Client: The target is a GNAT family acetyltransferase from Micrococcales.

Target sequence: MFVALDGEKIIGWASAGSGRDGSAPTDCELEGIYVLASAYGSGAGQQLLDAAIGNDAAFLWMAENNPRAEAFYRRNRFERDGAEKTESFGGASVSVVRLSR

Starting nanobody, numbered sequentially along the chain: QVQLVESGGGLVQAGGSLRLSCAASGSISSINRMGWYRQAPGKERELVAAIYSFGLTDYADSVKGRFTISRDNAKNTVYLQMNSLKPEDTAVYYCNFEEFARYGLGALSKNYWGKGTPVTVSS

Folding the sequences together gives this model.
């Protein structure tokens, strides 16, 4: 778990761990990065990614229709690897795609 | 689905103390942020205190040093200890749990809200 601060205010966090997906291409999963909208463009997302996984080979799951997140991950050498699934979140179905590097 | 039930509100004299509790009725393993908001008559709902699953806390400036948020993970419960209460603390207090989907940047989140528990601080 890694936390990004602006002074004493929490502006984002990230976590990585052993992969939860037995068919995944690597053992390293970026479990999530969360950055407040007010902190977009501040470099917090990049700092969190670097802290959580460095330059390691890794995979992640992303909401299928999230072009801002996908652009960020593509700049960090991630690409969709063809895996996709439907997840239940908050009582709704969410289509997610896997990215790997 | 998570349902939230607040308790511990009531009438108290200025300078007194109350302890609010909020218990979840379902699994909260994915809950990342738990907190208390309050809304006084004629005012906007405001954050009072929040606690993150990774242990950090946020407090409104008006309550720092008087209020303490804590959690009991085994009981799926968050607490707000309110000391040195003032008439301006009078409000309906709402419990809020926030679940974040474990997906990349721009992760999905869902908020769960209690029905609220009224707190009245008399002078």
């Amino acid at each position: 778990m890694f936390v990004a601060l602006d002074g004493e205010k929490i502006i984002g966090w990230a976590s990585a761990g052993s992969g939860r997906d037995g068919s995944a291409p690597t053992d390293c999963e970026l479990e999530g990065i969360y950055v407040l909208a007010s902190a977009y463009g501040s470099g917090a997302g990049q700092q969190l990614l670097d802290a959580a996984i460095g330059n390691d080979a890794a995979f992640l799951w992303m909401a299928e229709n999230n072009p801002r997140a996908e652009a960020f991950y593509r700049r960090n050498r991630f690409e969709r690897d063809g895996a996709e699934k439907t997840e239940s979140f908050g009582g709704a179905s969410v289509s997610v795609v896997r990215l790997s590097r | 689905q998570v349902q939230l039930v607040e308790s511990g509100g009531g009438l108290v004299q200025a300078g007194g103390s109350l302890r609010l509790s909020c218990a979840a009725s379902g699994s909260i393993s994915s809950i990342n942020r738990m907190g208390w908001y309050r809304q006084a008559p004629g005012k906007e709902r405001e954050l009072v205190a929040a606690i993150y699953s990774f242990g950090l806390t946020d407090y409104a400036d008006s309550v720092k040093g008087r209020f303490t948020i804590s959690r009991d993970n085994a009981k799926n419960t968050v607490y707000l200890q309110m000391n040195s209460l003032k008439p301006e603390d009078t409000a309906v207090y709402y419990c809020n749990f926030e679940e974040f989907a474990r997906y990349g940047l721009g992760a999905l989140s869902k908020n769960y809200w209690g029905k609220g528990t009224p707190v009245t601080v008399s002078s």

Consultant: The structures and binding changes come from a model's assessment of each variant's interface, not from measurement.

Client: The first trial changes Y to F at positions 52 and 103. Binder Y52, in CDR2, rests on target I10 and W13, and Y103, in CDR3, on target W61, E87 and V96. What happens?

Consultant: Predicted affinity is about the same, so the starting nanobody remains the working design. F52 keeps both partners, while F103 keeps only E87. Neither hydroxyl seems essential.

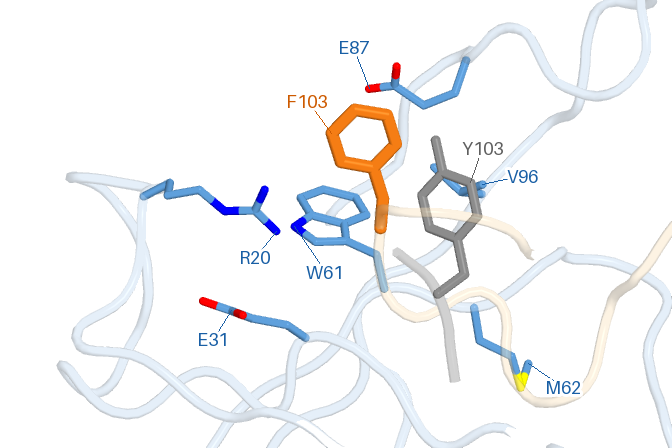
Y to F at position 103 near target W61, E87 and V96, with the old side chain gray, the new one orange and target residues blue. These views use one predicted model apiece and draw its polar contacts as dashes; the text goes by what most predictions agree on, which may be fewer bonds.

Client: What about L to I at position 56 with G to E at position 106? L56, in CDR2, touches target V3 and I10, and G106, in CDR3, grazes target I33, Y40 and R68.

Consultant: The pair is expected to hurt and is dropped. The binder cannot be placed reliably, so contacts offer no explanation, and either mutation could be responsible.

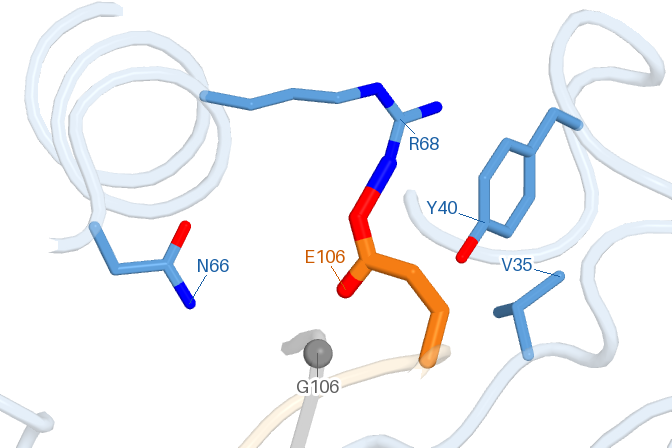
G to E at position 106, with target V35, Y40, N66 and R68.

Client: Next is L to I at position 105, a CDR3 residue lying against target I33, A69 and F72.

Consultant: The modelled interaction is essentially unchanged, and leucine stays. The isoleucine meets target I33, V35, F72 and Y73, suggesting that this hydrophobic patch accepts either shape.

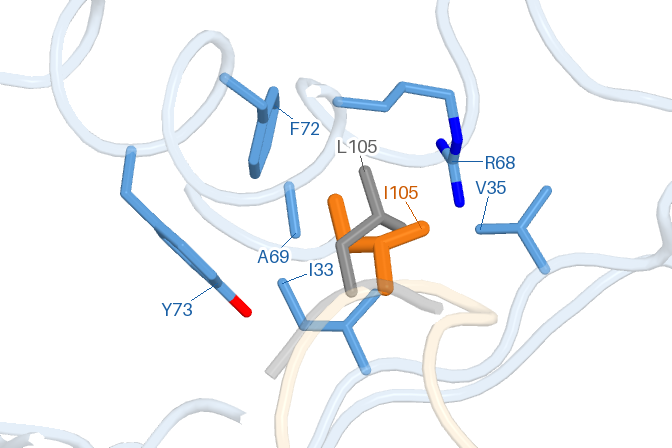
L to I at position 105, with target I33, V35, A69, F72 and Y73.

Client: And R to D at position 102 with Y to G at position 103? In CDR3, R102 touches target E31 and the similarly charged R20, while Y103 touches target W61, E87 and V96.

Consultant: Predicted affinity is lower, so neither is kept. No dependable arrangement emerges. Aspartate might repel target E31, and glycine gives up an aromatic surface, but this trial cannot separate those possibilities.

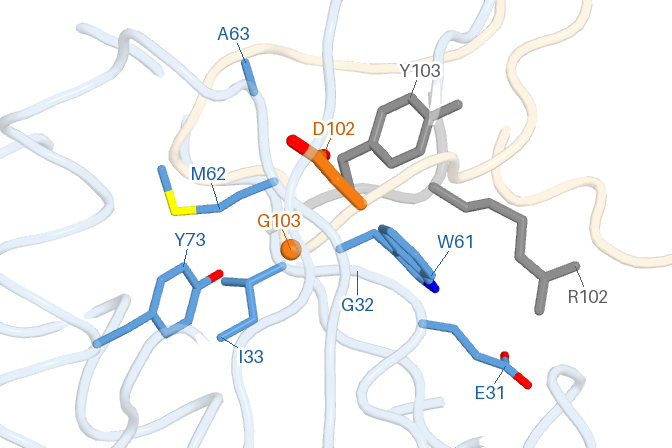
R to D at position 102 and Y to G at position 103, with target E31, I33 and W61.

Client: What follows from Y to W at position 52 with E to L at position 99? Y52 contacts target I10 and W13, and E99, in CDR3, contacts target F89.

Consultant: The modelled interaction gets much stronger, and this becomes the working design. W52 retains the old partners and reaches target Y34 and L36, while L99 stays on F89. Binder F54 gains target I10 and binder F100 gains target I33, though binder K110 loses its packing against target G90. The larger indole probably covers more hydrophobic surface, and leucine may suit a phenyl ring better than a charged glutamate does. The credit belongs to the pair.

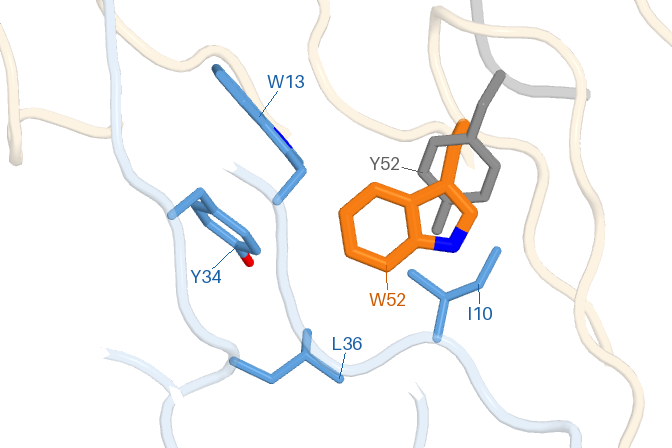
Y to W at position 52, with target I10, W13, Y34 and L36.

Client: Now take W to F at position 52 with A to Y at position 107. W52 spans target I10, W13, Y34 and L36, and A107, in CDR3, just brushes target N66.

Consultant: This is predicted to impair binding greatly, so the working design stands. F52 no longer reaches Y34 or L36, and Y107 lies against target N66 and A69. The hydrogen bond from binder N32 to target W13 also disappears. The smaller ring is a plausible cause, though added bulk at 107 could contribute.

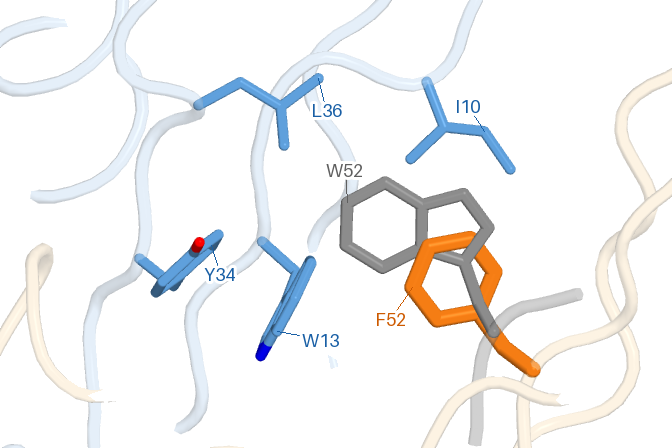
W to F at position 52, with target I10, W13, Y34 and L36.

Client: How does N to L at position 32 fare? That CDR1 asparagine hydrogen bonds to target W13.

Consultant: Predicted affinity is far lower, and N32 is retained. The variant has no reliable placement. Leucine is similar in size but its side chain cannot hydrogen bond, so the polar contact probably matters.

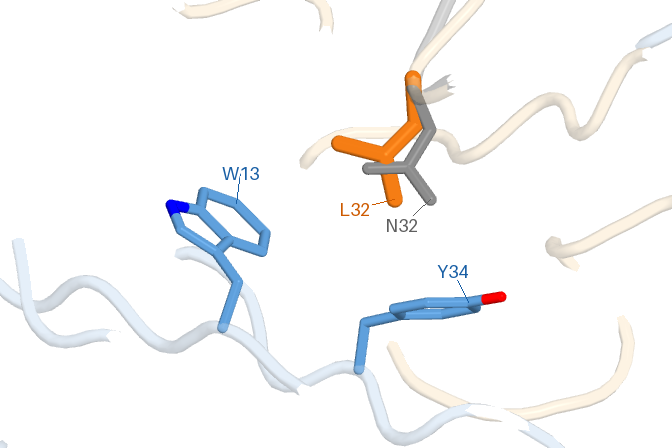
N to L at position 32, with target W13 and Y34.

Client: What about L to I at position 108, where CDR3 sits against target A63, F89 and V94?

Consultant: It is expected to hurt badly and is discarded. I108 touches only F89. Elsewhere, binder N32 loses its bond to target W13, and binder W52 loses target L36. Branching nearer the backbone may spoil the local fit and shift the whole binder.

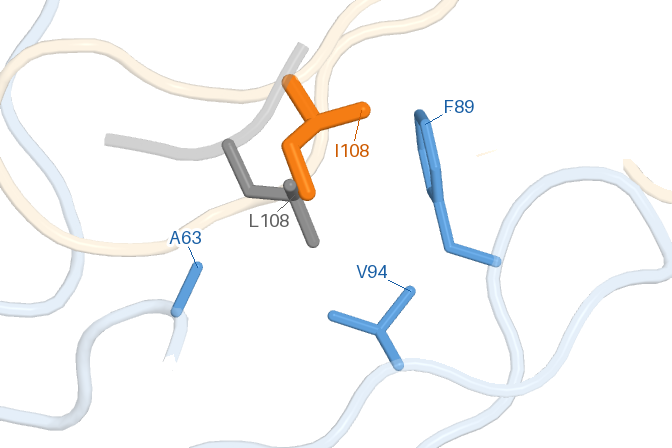
L to I at position 108, with target A63, F89 and V94.

Client: Then comes L to F at position 105. In the working design, that leucine has no consistent target partner.

Consultant: Predicted affinity hardly moves, so the mutation is not adopted. The phenylalanine contacts target I33, V35, G45, A69 and F72, which shows that extra contacts need not improve the prediction.

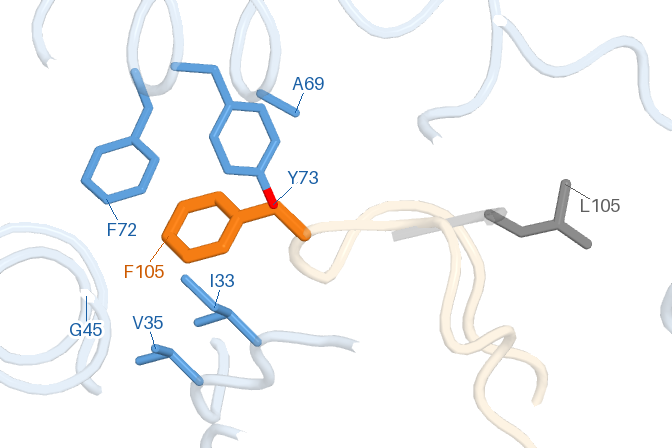
L to F at position 105, with the old binder overlaid on the new pose beside target I33, V35, G45, A69 and F72.

Client: And N to M at position 32 with E to Y at position 98? N32 bonds to target W13, while E98, in CDR3, both touches and hydrogen bonds to target Y34.

Consultant: The modelled interaction gets much weaker, and both are rejected. The binder's position becomes uncertain. Disrupting these hydrogen bonds is a likely reason, consistent with the earlier leucine at 32, but the effect at 98 is not isolated.

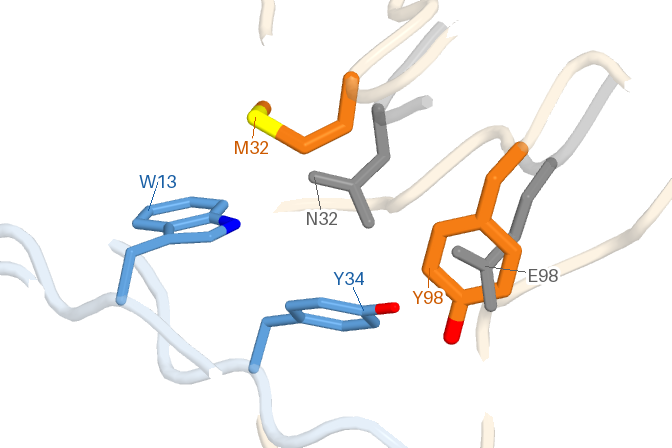
N to M at position 32 and E to Y at position 98, with target W13 and Y34.

Client: What does F to I at position 100 do? This CDR3 ring nestles against target W13, I33 and Y34.

Consultant: It is predicted to impair binding severely, so F100 stays. Isoleucine keeps W13 and Y34 but misses I33. Binder W52 also loses target I10 and L36, and binder N32 loses its hydrogen bond. The broad ring seems to help seat the neighboring loops.

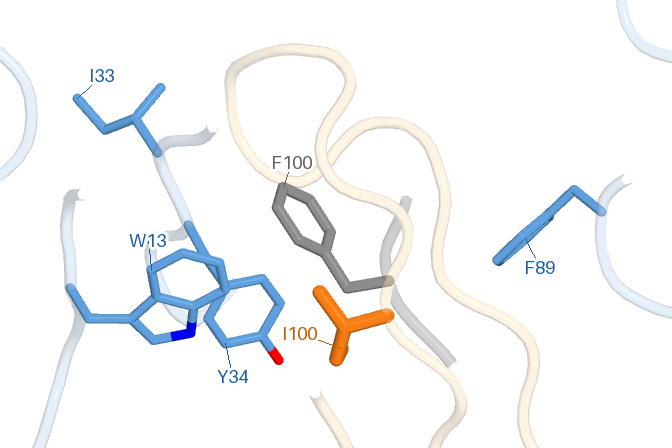
F to I at position 100, with target W13, I33, Y34 and F89.

Client: Consider R to Y at position 33 with D to L at position 58. R33, in CDR1, skims target L36. D58, in CDR2, touches target K9 and hydrogen bonds to the backbone of target I10.

Consultant: Predicted affinity is much lower, and the working design is unchanged. There is no trustworthy complex to inspect. Leucine cannot make the aspartate's bond, but losing the arginine could matter as well.

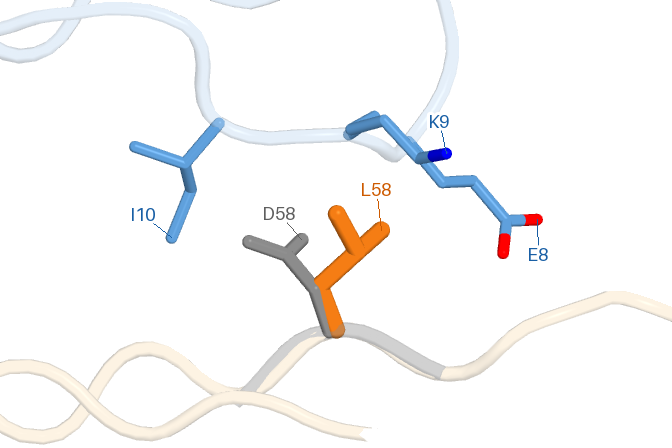
D to L at position 58, with the variant overlaid on the earlier pose beside target E8, K9 and I10.

Client: What about R to G at position 33 alone, where the arginine has that light contact with target L36?

Consultant: That is expected to hurt greatly, so R33 remains. Again the binder cannot be placed with confidence. So slight a contact does not explain the loss; the arginine may support the loop's shape, or glycine may make it too flexible.

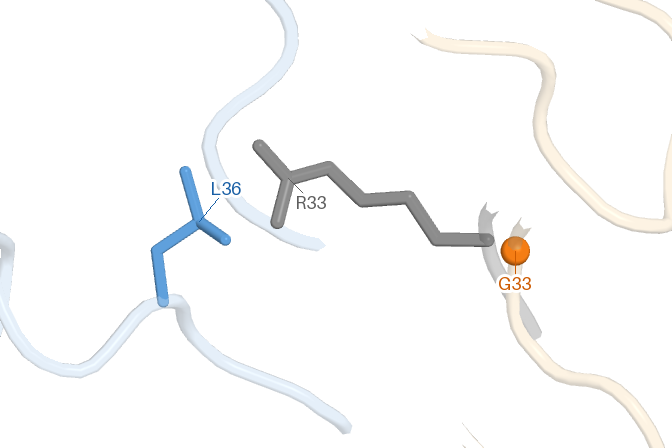
R to G at position 33, with target L36.

Client: Next is K to A at position 110. This CDR3 lysine leans on target F89 and hydrogen bonds to the backbone of target G90.

Consultant: The modelled interaction holds about level, and the working design keeps lysine. Alanine still touches F89, the backbone of binder Y59 gains a bond to target K9, and binder L105 meets target V35. The lysine's bond appears dispensable, or is offset by those gains.

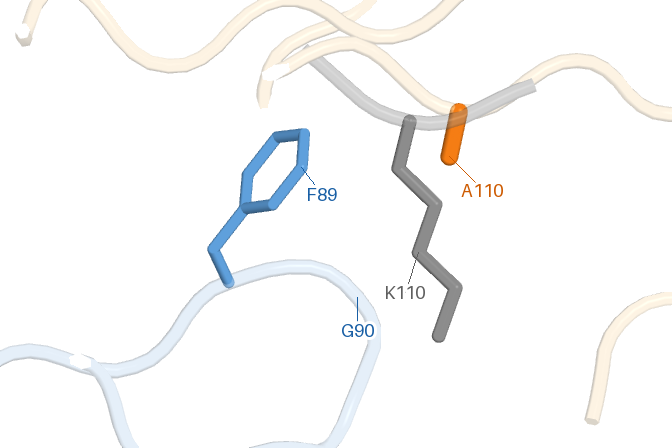
K to A at position 110, with target F89 and G90.

Client: How about L to P at position 56? The leucine now touches target I10.

Consultant: This is predicted to improve binding, and it joins the working design. Proline still touches I10, binder R33 settles against target L36, and binder D58 loses its bond to the I10 backbone. These contacts do not clearly explain the gain. Proline restricts the backbone, so it may steady a useful CDR2 shape.

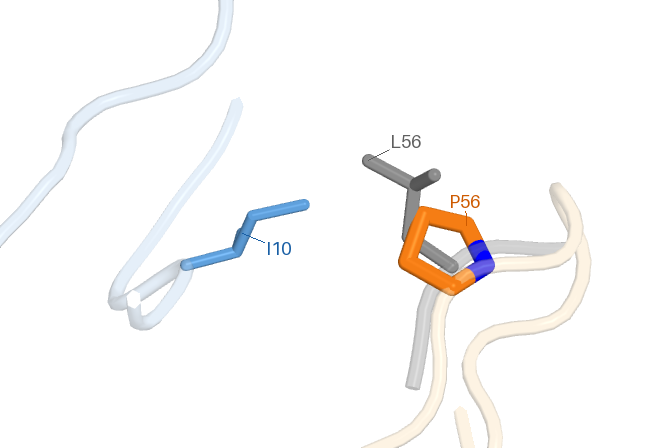
L to P at position 56, with target I10.

Client: And R to F at position 33 with F to V at position 100? R33 rests on target L36, and F100 on target W13, I33 and Y34.

Consultant: The modelled interaction gets far weaker, so neither carries forward. F33 only grazes target Y34, and V100 keeps Y34 alone. Hydrogen bonds from binder R102 to target S15 and from the binder's A107 backbone to target N66 vanish. Both mutations may contribute, since each position was sensitive when changed alone.

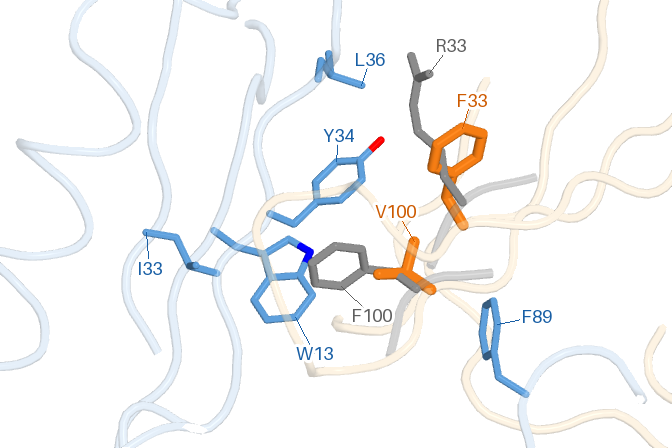
R to F at position 33 and F to V at position 100, with target W13, I33, Y34 and L36.

Client: What happens with D to Q at position 58 and S to M at position 109? D58 now only skirts target K9 and I10, and S109, in CDR3, lightly touches target F89.

Consultant: Together they are expected to hurt substantially and are set aside. Q58 has no lasting contact, while M109 reaches target Y34. Binder R33 loses target L36, and binder R102 loses its bond to target S15. Methionine may crowd the area around Y34, or the aspartate's charge may be useful near K9.

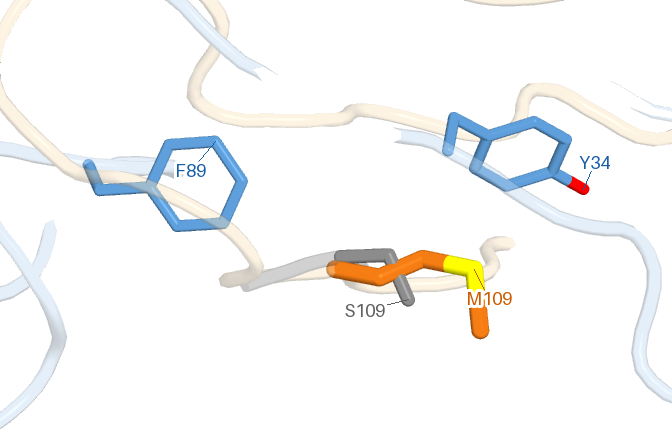
S to M at position 109, with target Y34 and F89.

Client: What about L to W at position 108, where leucine contacts target A63, F89 and V94?

Consultant: Predicted affinity is far lower, so leucine stays. Tryptophan keeps the same partners, but binder R33 loses target L36, the binder's A107 backbone loses its bond to target N66, and binder R102 approaches the positive target R20. Taken with the isoleucine result, this suggests a site selective for both size and shape.

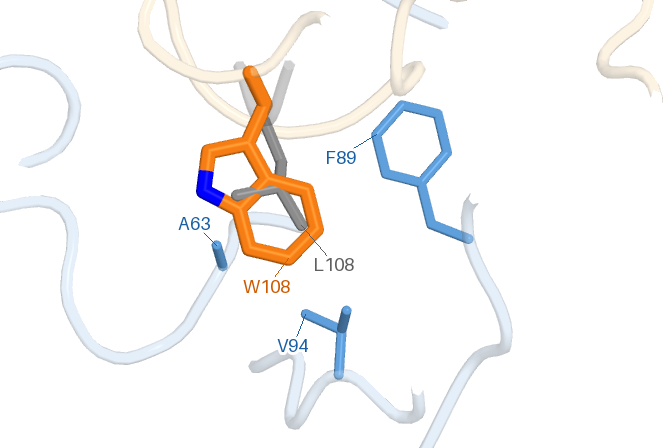
L to W at position 108, with target A63, F89 and V94.

Client: Which design comes out best overall?

Consultant: The one with Y to W at position 52, L to P at position 56 and E to L at position 99. Its predicted affinity is far higher than the starting nanobody's, and its interface is modelled with confidence.

Final sequence: QVQLVESGGGLVQAGGSLRLSCAASGSISSINRMGWYRQAPGKERELVAAIWSFGPTDYADSVKGRFTISRDNAKNTVYLQMNSLKPEDTAVYYCNFELFARYGLGALSKNYWGKGTPVTVSS

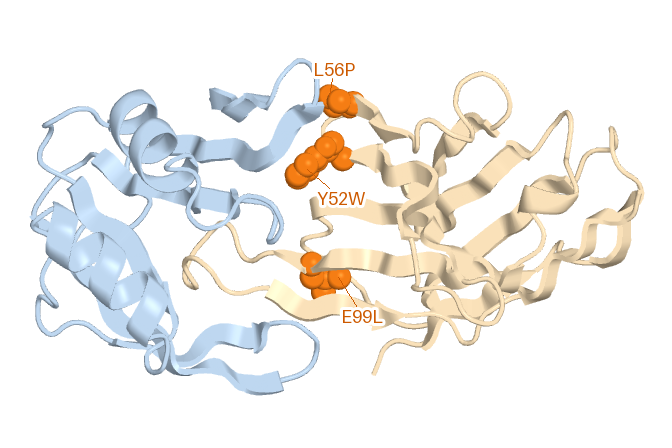
The whole final complex, with the target pale blue, the binder pale orange and side chains that differ from the start as orange spheres.

Client: So what does this target want from a binder?

Consultant: The predictions favor broad aromatic side chains over target I10, W13, I33, Y34 and L36, supplied by binder W52, F54 and F100. Around target F89 they favor leucine at 108, and probably at 99, although that mutation is never isolated. Proline suits position 56.

Polar residues border this packing. Binder N32 bonds to target W13, binder E98 to target Y34, and binder R102 to target S15, with a salt bridge to target E31. The predictions favor keeping N32 and R33, while the evidence for D58, E98 and R102 comes only from paired mutations.

They argue against smaller side chains at 100 and probably 52, hydrophobic replacements at 32, and a differently branched or bulkier residue at 108. Positions 105 and 110 tolerate the substitutions tried, with no predicted gain.